A tyrosine near the end of a helix stood out in the binding site on the target, a DUF4878 domain-containing protein from Paenibacillaceae: two helices of the starting 65-residue minibinder converged on it. All structures and binding effects described here were computed, and none was measured.

Target sequence: MTKSSKNAILILIMMSTGCGKEKFIEVKYSIEKLPGGNFTETVNGYFRNFDDIRRWRKYATDSYVKSVYSWCTGDYSEEATMDEMVKVYYELNKYSLQLKSIDIKNIEFSANNEVTISVTRTWENDITDETNYLILLENNEWKIDDRLD

Starting binder sequence: GVVEQVKAALDDPGLDYPMKQLRVAYLLIKYGSEEDVPEIREVLEDFFGKDEQKHINRLLDAIFH

Predicted complex (target, then binder):
């Protein structure tokens, strides 16, 4: 009896690379006190859908969508429509380094309707960086409004 | 040319690491050509490091085939 199954396992691993990992973005909260309402839904919804602007845009302001479009294209003219911005960013995002996890380390309240969260982002190559997100309460909904360094 | 635009994007302190990568992809898709690839590869390797060669090569292959 020959033992040929080892080669099949290696082939399956090589054939399955990349397909299943796009959906596992871990969101961790290293703080205990959070705003009420839909705050956690917004933060989780944005980061868990980080690779698909069509899904995360509802958790963000139009101003934020314009900002990420302008950052990735260099187009600050405001001539593109929101649909065009979303389409361009969606197509470009397939070239992006994928987010692996996010750790919310701190929250700062500047007003009843405005908070800044400080986060550590871990990318698929295990590089980490730190940044801040401005989150605004609009019509009883928390939304991502800016990313600040 | 496109090489200079890529260098400018990499040097832009207003772009964090992920946005630099997206801007570079945008510039290469819109303005790049296959003859730019050797110089672009060198620029990207110098900025991101030689241990990112496989990622850089996959990006360039996806854009230019």
């Amino acid at each position: 009896m020959t033992k040929s199954s080892k080669n099949a396992i290696l082939i399956l691993i090589m054939m399955s690379t990349g397909c299943g990992k796009e959906k596992f973005i871990e969101v961790k909260y290293s703080i205990e006190k959070l705003p009420g309402g839909n705050f956690t839904e917004t933060v989780n919804g944005y980061f868990r859908n980080f690779d698909d602007i069509r899904r995360w845009r509802k958790y963000a302001t139009d101003s934020y969508v314009k900002s990420v479009y302008s950052w990735c294209t260099g187009d600050y003219s405001e001539e593109a429509t929101m649909d065009e911005m979303v389409k361009v960013y969606y197509e470009l995002n397939k070239y992006s380094l994928q987010l692996k996890s996010i750790d919310i380390k701190n929250i700062e309240f500047s007003a009843n309707n405005e908070v800044t969260i400080s986060v550590t982002r871990t990318w698929e190559n295990d590089i980490t960086d730190e940044t801040n997100y401005l989150i605004l309460l609009e019509n009883n909904e928390w939304k991502i409004d800016d990313r600040l360094d | 040319g496109v090489v200079e635009q890529v260098k400018a994007a990499l040097d832009d302190p207003g772009l964090d690491y992920p946005m630099k990568q997206l801007r570079v992809a945008y510039l290469l898709i819109k303005y790049g050509s296959e003859e730019d690839v050797p110089e672009i590869r060198e620029v990207l390797e110098d900025f991101f490091g030689k241990d990112e060669q496989k990622h850089i090569n996959r990006l360039l292959d996806a854009i230019f085939h």

That tyrosine, target Tyr95, met helices 2 and 4 of the binder. Helix 2 also lay against target Trp71, Cys72, Tyr89, Leu92, Leu97 and Trp123, while binder Asp16 formed salt bridges with target Arg121 and Arg147. Each mutation was made on the template, meaning the best design up to that point.

## Trial 1: Q21F

The Q21F mutation was made in helix 2, and predicted binding was essentially unchanged. Like the glutamine, the phenylalanine rested on target Leu97. Binder Tyr17 and His55 also reached that leucine, and binder Ala62 met target Tyr95, but the extra packing brought no evident advantage. The starting design remained the template.

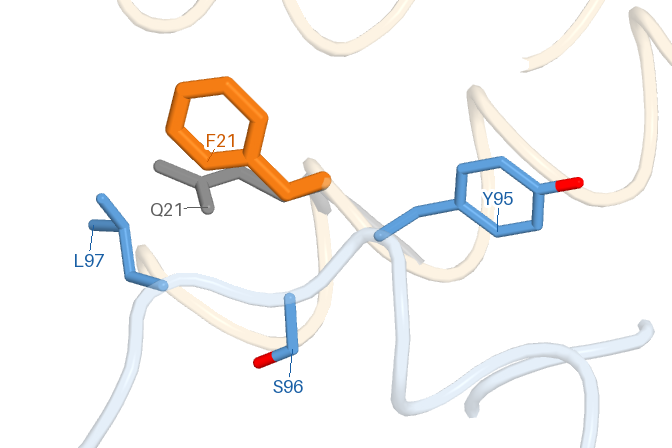
Q21F is shown with the old side chain in gray, the new one in orange, and target Tyr95, Ser96 and Leu97 in blue. Each close-up shows one of several predicted models, with close polar atoms joined by dashes; a bond that most other predictions lack is treated as absent in the text.

## Trial 2: L22M

Benchmarked against the template, the L22M variant ranked higher for predicted binding. This helix 2 residue kept its contacts with target Cys72, Tyr89 and Leu92 and exchanged target Ser96 for Asn93, while binder Gln21 picked up the serine. This largely hydrophobic patch may have accommodated a flexible, unbranched side chain more easily than branched leucine. L22M was carried forward.

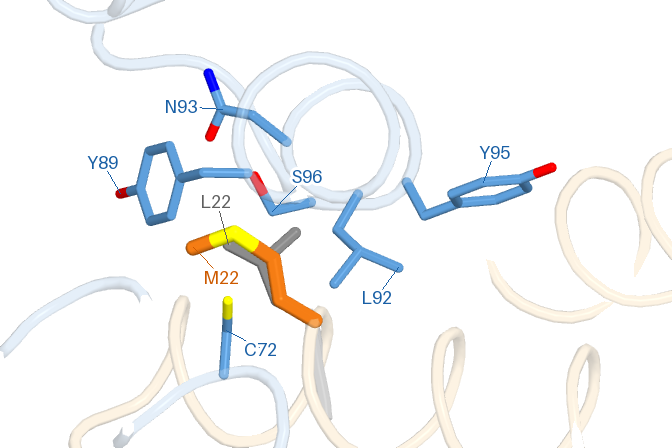
L22M is shown among target Cys72, Tyr89, Leu92, Asn93 and Ser96.

## Trial 3: A25S

When A25S was introduced, the modelled complex was tighter. Both residues lay against target Tyr95 from helix 2, and the added hydroxyl showed no hydrogen bond to the target. Farther away, binder Tyr17 gained packing with target Trp123 and Ile127 and a hydrogen bond to target Asn125, so the benefit may have been indirect. A25S joined the template.

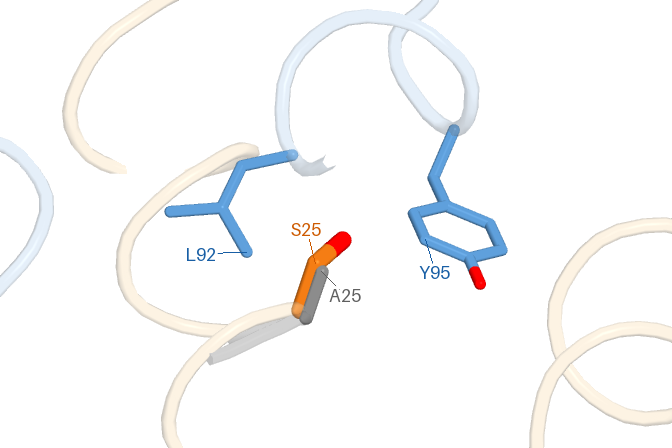
A25S is shown beside target Leu92 and Tyr95, with the old binder laid onto the new pose.

## Trial 4: R58K

R58K was made in helix 4, and the outcome was a large decline in predicted binding. The arginine had only grazed target Lys94, and the lysine, though also positive, found no stable partner. The binder shifted on the target: its Arg23 reached target Gly74, while its Tyr17 lost target Trp123, Asn125 and Ile127. This rearrangement probably mattered more than the side chain itself, although the contacts did not reveal its cause. The mutation was discarded.

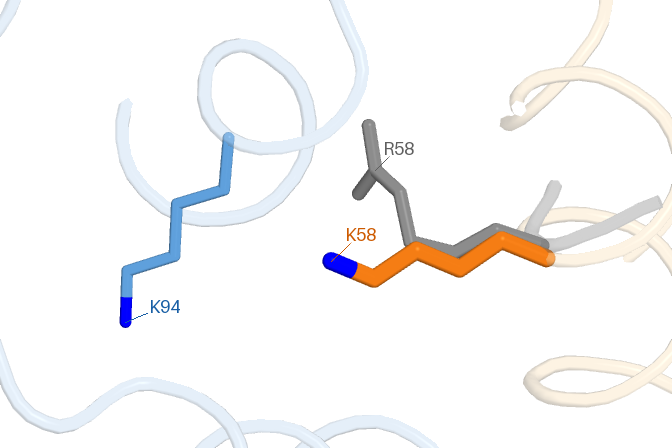
R58K is shown near target Lys94.

## Trial 5: M22L

Compared with the template, the M22L reversion ranked far lower for predicted binding. Leucine kept target Cys72, Tyr89 and Leu92 but again touched Ser96 instead of Asn93. Binder Tyr17 lost target Asn125 and Ile127, and binder Phe48 lost target Leu97, although binder Glu52 gained a hydrogen bond to target Asn125. The branched side chain may have seated helix 2 less favorably. Binder Met22 was retained.

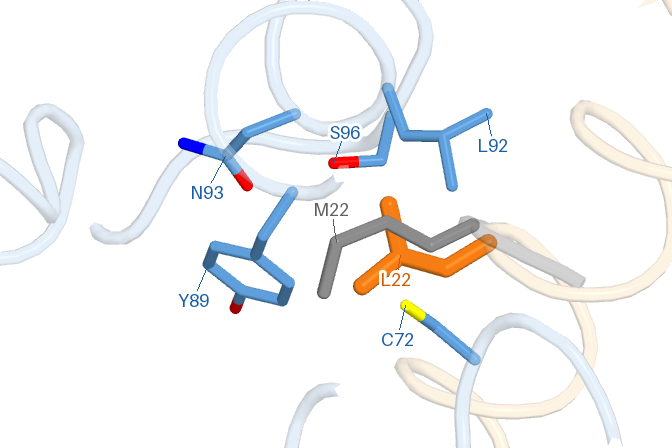
M22L is shown among target Cys72, Tyr89, Leu92, Asn93 and Ser96.

## Trial 6: F64R

With F64R introduced, the complex was predicted to be tighter. Neither residue at this helix 4 position made a lasting contact with the target. However, binder Arg58 gained packing with target Tyr95 and a salt bridge to Glu124, and binder Tyr17 reached target Leu97. Binder Met19 and Phe48 lost target Val68 and Leu97, respectively, and binder His55 lost a hydrogen bond to the target Tyr95 backbone. Replacing an aromatic ring with a charged group may have let helix 4 settle differently. F64R was carried forward.

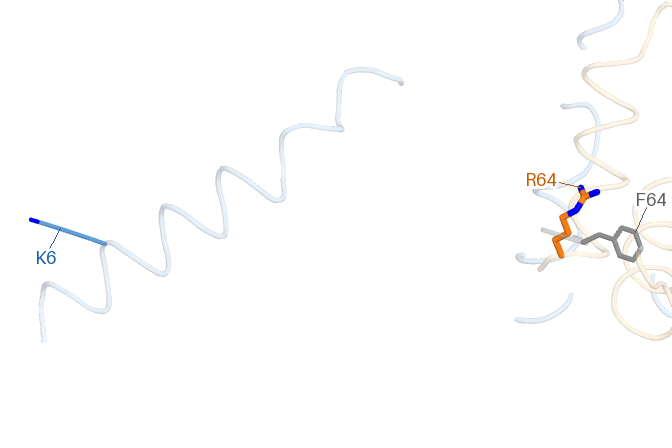
F64R is shown with target Lys6.

## Trial 7: R58T

The R58T mutation was made, with no appreciable change in predicted binding. Threonine preserved the packing against target Tyr95 but gave up the salt bridge to Glu124, suggesting that this ion pair contributed little. Binder Met19 regained target Val68, and binder Asp61 left target Tyr95. The template was kept.

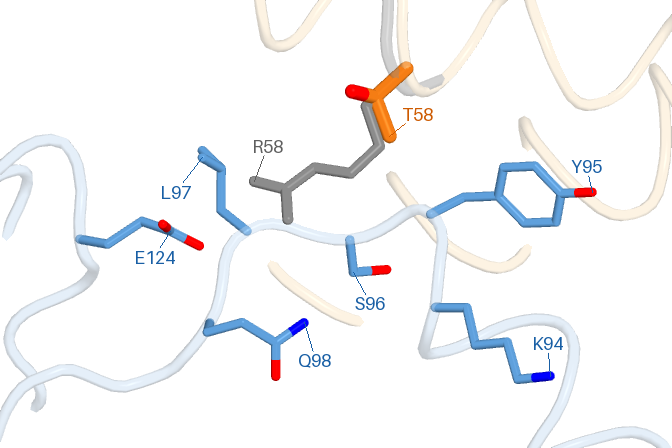
R58T is shown with target Lys94 through Gln98 and Glu124.

## Trial 8: D61A

Against the template, the D61A variant ranked about equally for predicted binding. Alanine touched target Tyr95 from helix 4 as the aspartate had, so the contact apparently did not require a negative charge. The mutation was not adopted.

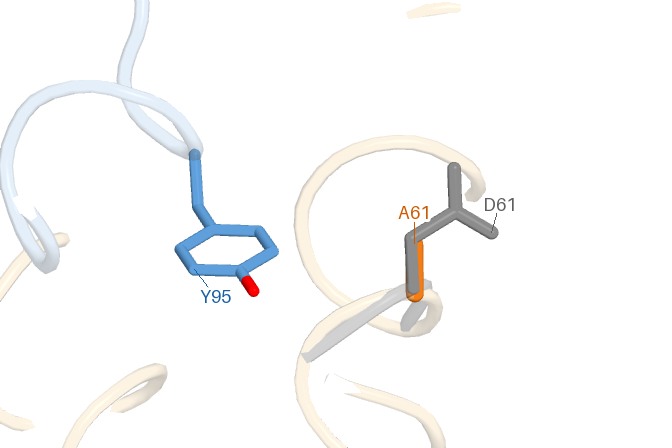
D61A is shown beside target Tyr95.

## Trial 9: Y26F

When Y26F was introduced in helix 2, the modelled complex was about as tight as before. The ring still lay on target Thr73 and Leu92, which suggested that the hydroxyl was dispensable. Elsewhere, binder His55 lost target Ser96. The template kept its tyrosine.

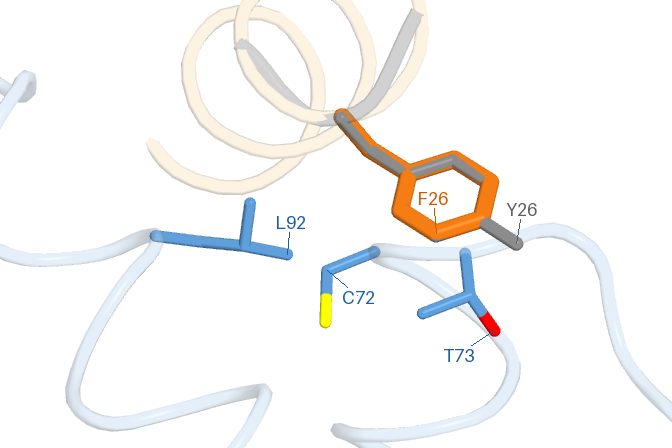
Y26F is shown with target Cys72, Thr73 and Leu92.

## Trial 10: H55S

H55S was made in helix 4, and computed binding stayed about the same. Histidine had spanned target Ser96 and Leu97, whereas the smaller serine reached only the leucine. The lost contact appeared to matter little, and the template was unchanged.

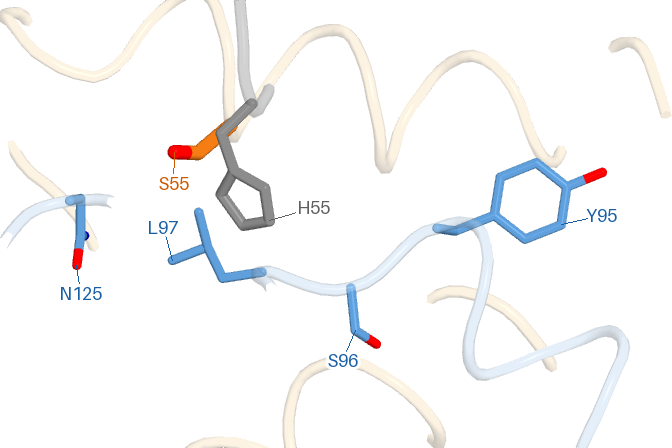
H55S is shown with target Tyr95, Ser96, Leu97 and Asn125.

## Trial 11: D61T

The D61T variant ranked level with the template for predicted binding. The neutral, branched threonine only brushed target Tyr95, against which the aspartate had rested. Together with D61A, this suggested a peripheral role for binder position 61. The aspartate stayed.

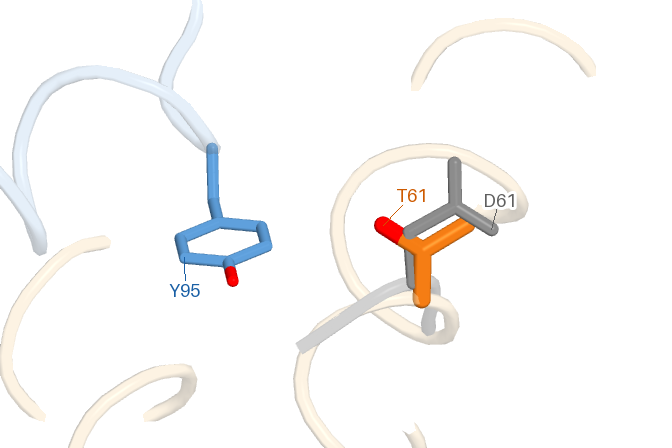
D61T is shown near target Tyr95.

## Trial 12: L59M

With L59M introduced in helix 4, the predicted strength of the complex was much the same. Leucine had leaned on target Tyr95, while methionine made only marginal contact. Other binder residues around that ring may have made the loss tolerable. The mutation was not kept.

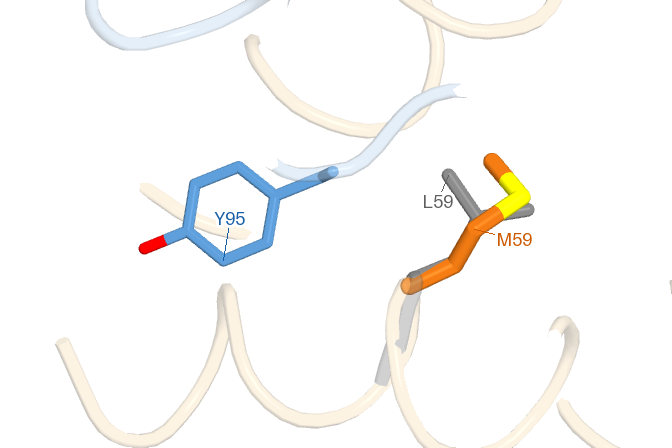
L59M is shown beside target Tyr95.

## Trial 13: R58K

R58K was made again, now on the template carrying F64R, and predicted binding was essentially unchanged. Lysine kept the packing with target Tyr95 and replaced the salt bridge to target Glu124 with a hydrogen bond to the target Ser96 backbone. In trial 4 the same mutation had come with a shifted pose and no stable lysine contact, so its effect seemed to depend on the surrounding design. Binder Arg58 was retained.

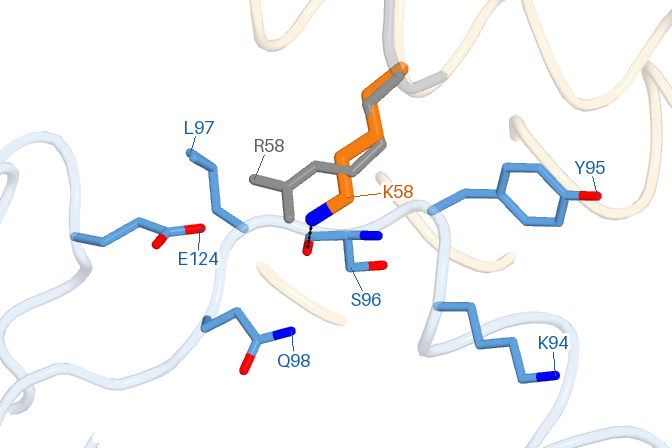
R58K is shown with target Lys94 through Gln98 and Glu124.

## Trial 14: D61E

Benchmarked against the template, D61E ranked about equally for computed binding. Glutamate carried the same charge on a longer side chain and still touched target Tyr95, again suggesting a permissive position. The template did not change.

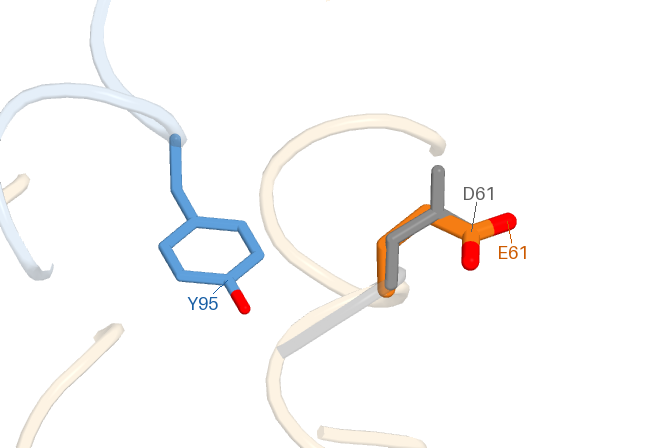
D61E is shown next to target Tyr95.

## Trial 15: E52Y

When E52Y was introduced in a binder loop, the modelled complex was neither clearly tighter nor weaker. Both the acid and the aromatic ring lay against target Asn125. Binder Phe48 regained target Leu97, binder His55 traded target Ser96 for Glu124, and binder Tyr17 lost target Ile127. These changes may have offset one another, and the mutation was set aside.

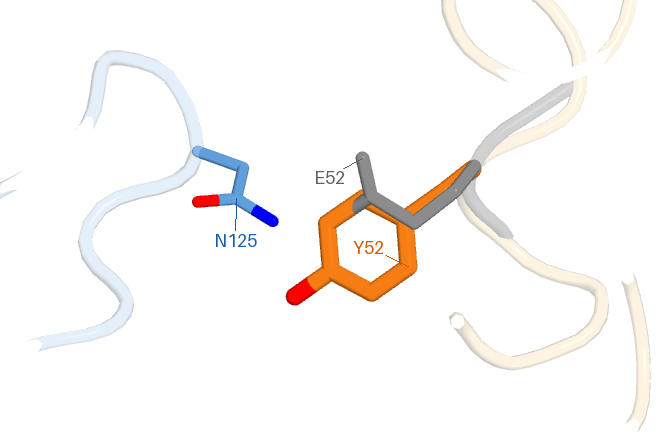
E52Y is shown beside target Asn125.

## Trial 16: M22A

The M22A mutation was made, and predicted binding showed no clear change. Alanine kept target Cys72 but no longer reached Tyr89, Leu92 or Asn93. Binder Ser25 gained a hydrogen bond to the target Leu92 backbone, which may have compensated. Binder Met19 also traded target Cys72 for Val68, and binder His55 lost target Ser96. Methionine's earlier advantage thus perhaps owed more to removing leucine's awkward shape than to filling space, although the templates differed. The methionine was kept.

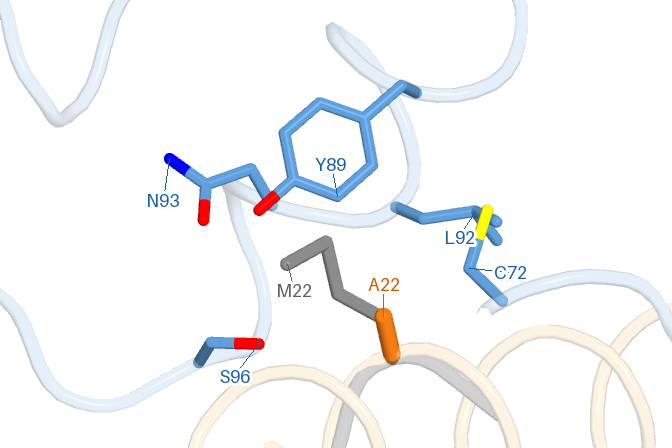
M22A is shown among target Cys72, Tyr89, Leu92, Asn93 and Ser96.

## Trial 17: Q21I

Relative to the template, the Q21I variant ranked lower for predicted binding. Isoleucine still touched target Ser96 and Leu97 but could not reproduce the glutamine's hydrogen bond to the Leu97 backbone. Binder Tyr17, Met19 and His55 also lost target Trp123, Cys72 and Ser96, respectively. The missing hydrogen bond was a plausible cause, since the starting design, which tolerated Q21F, had no such bond to lose. The mutation was discarded.

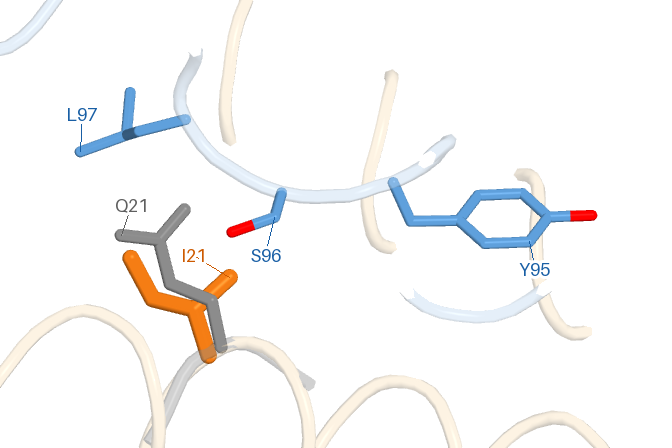
Q21I is shown with target Tyr95, Ser96 and Leu97.

## Final design

The best design carried L22M, A25S and F64R and ranked far above the starting binder for predicted binding, with a confidently modelled interface.

Final binder sequence: GVVEQVKAALDDPGLDYPMKQMRVSYLLIKYGSEEDVPEIREVLEDFFGKDEQKHINRLLDAIRH

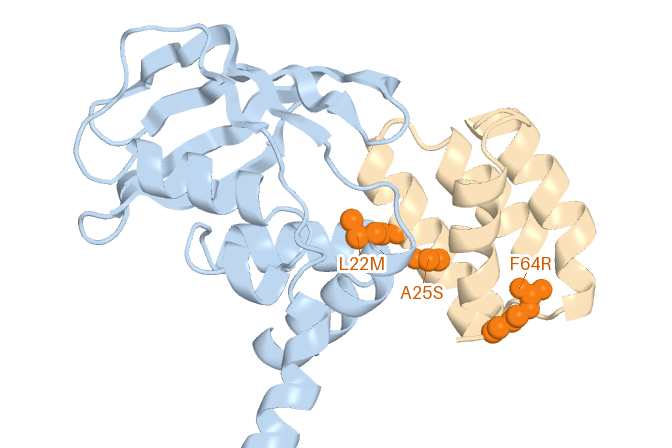
The whole final complex is shown with the target in pale blue, the binder in pale orange, and the side chains that differ from the start as orange spheres.

## What the predictions favored

The predictions favored a binder with helix 2 seated along the target's largely hydrophobic surface. At binder position 22, facing target Cys72, Tyr89 and Leu92, they preferred methionine to leucine and tolerated alanine. They favored serine at position 25 beside target Tyr95, and glutamine at position 21 once it could hydrogen-bond to the target Leu97 backbone. Tyrosine or phenylalanine served at position 26.

Contacts from binder Tyr17 to target Trp123, Asn125 and Ile127 tended to accompany better predicted binding, although that tyrosine was never mutated. The salt bridges of binder Asp16 and the contacts of binder Leu15, Pro18, Met19 and Arg23 were present in both the starting and final designs but were likewise untested.

Binder positions 52, 55, 59 and 61 accepted the substitutions tried without predicted gain, whereas arginine was favored over phenylalanine at position 64, outside the direct interface. The changes the predictions argued against were leucine at binder position 22, isoleucine at position 21, and lysine at position 58 in the template lacking F64R, each of which also cost binder Tyr17 some of its contacts with the target.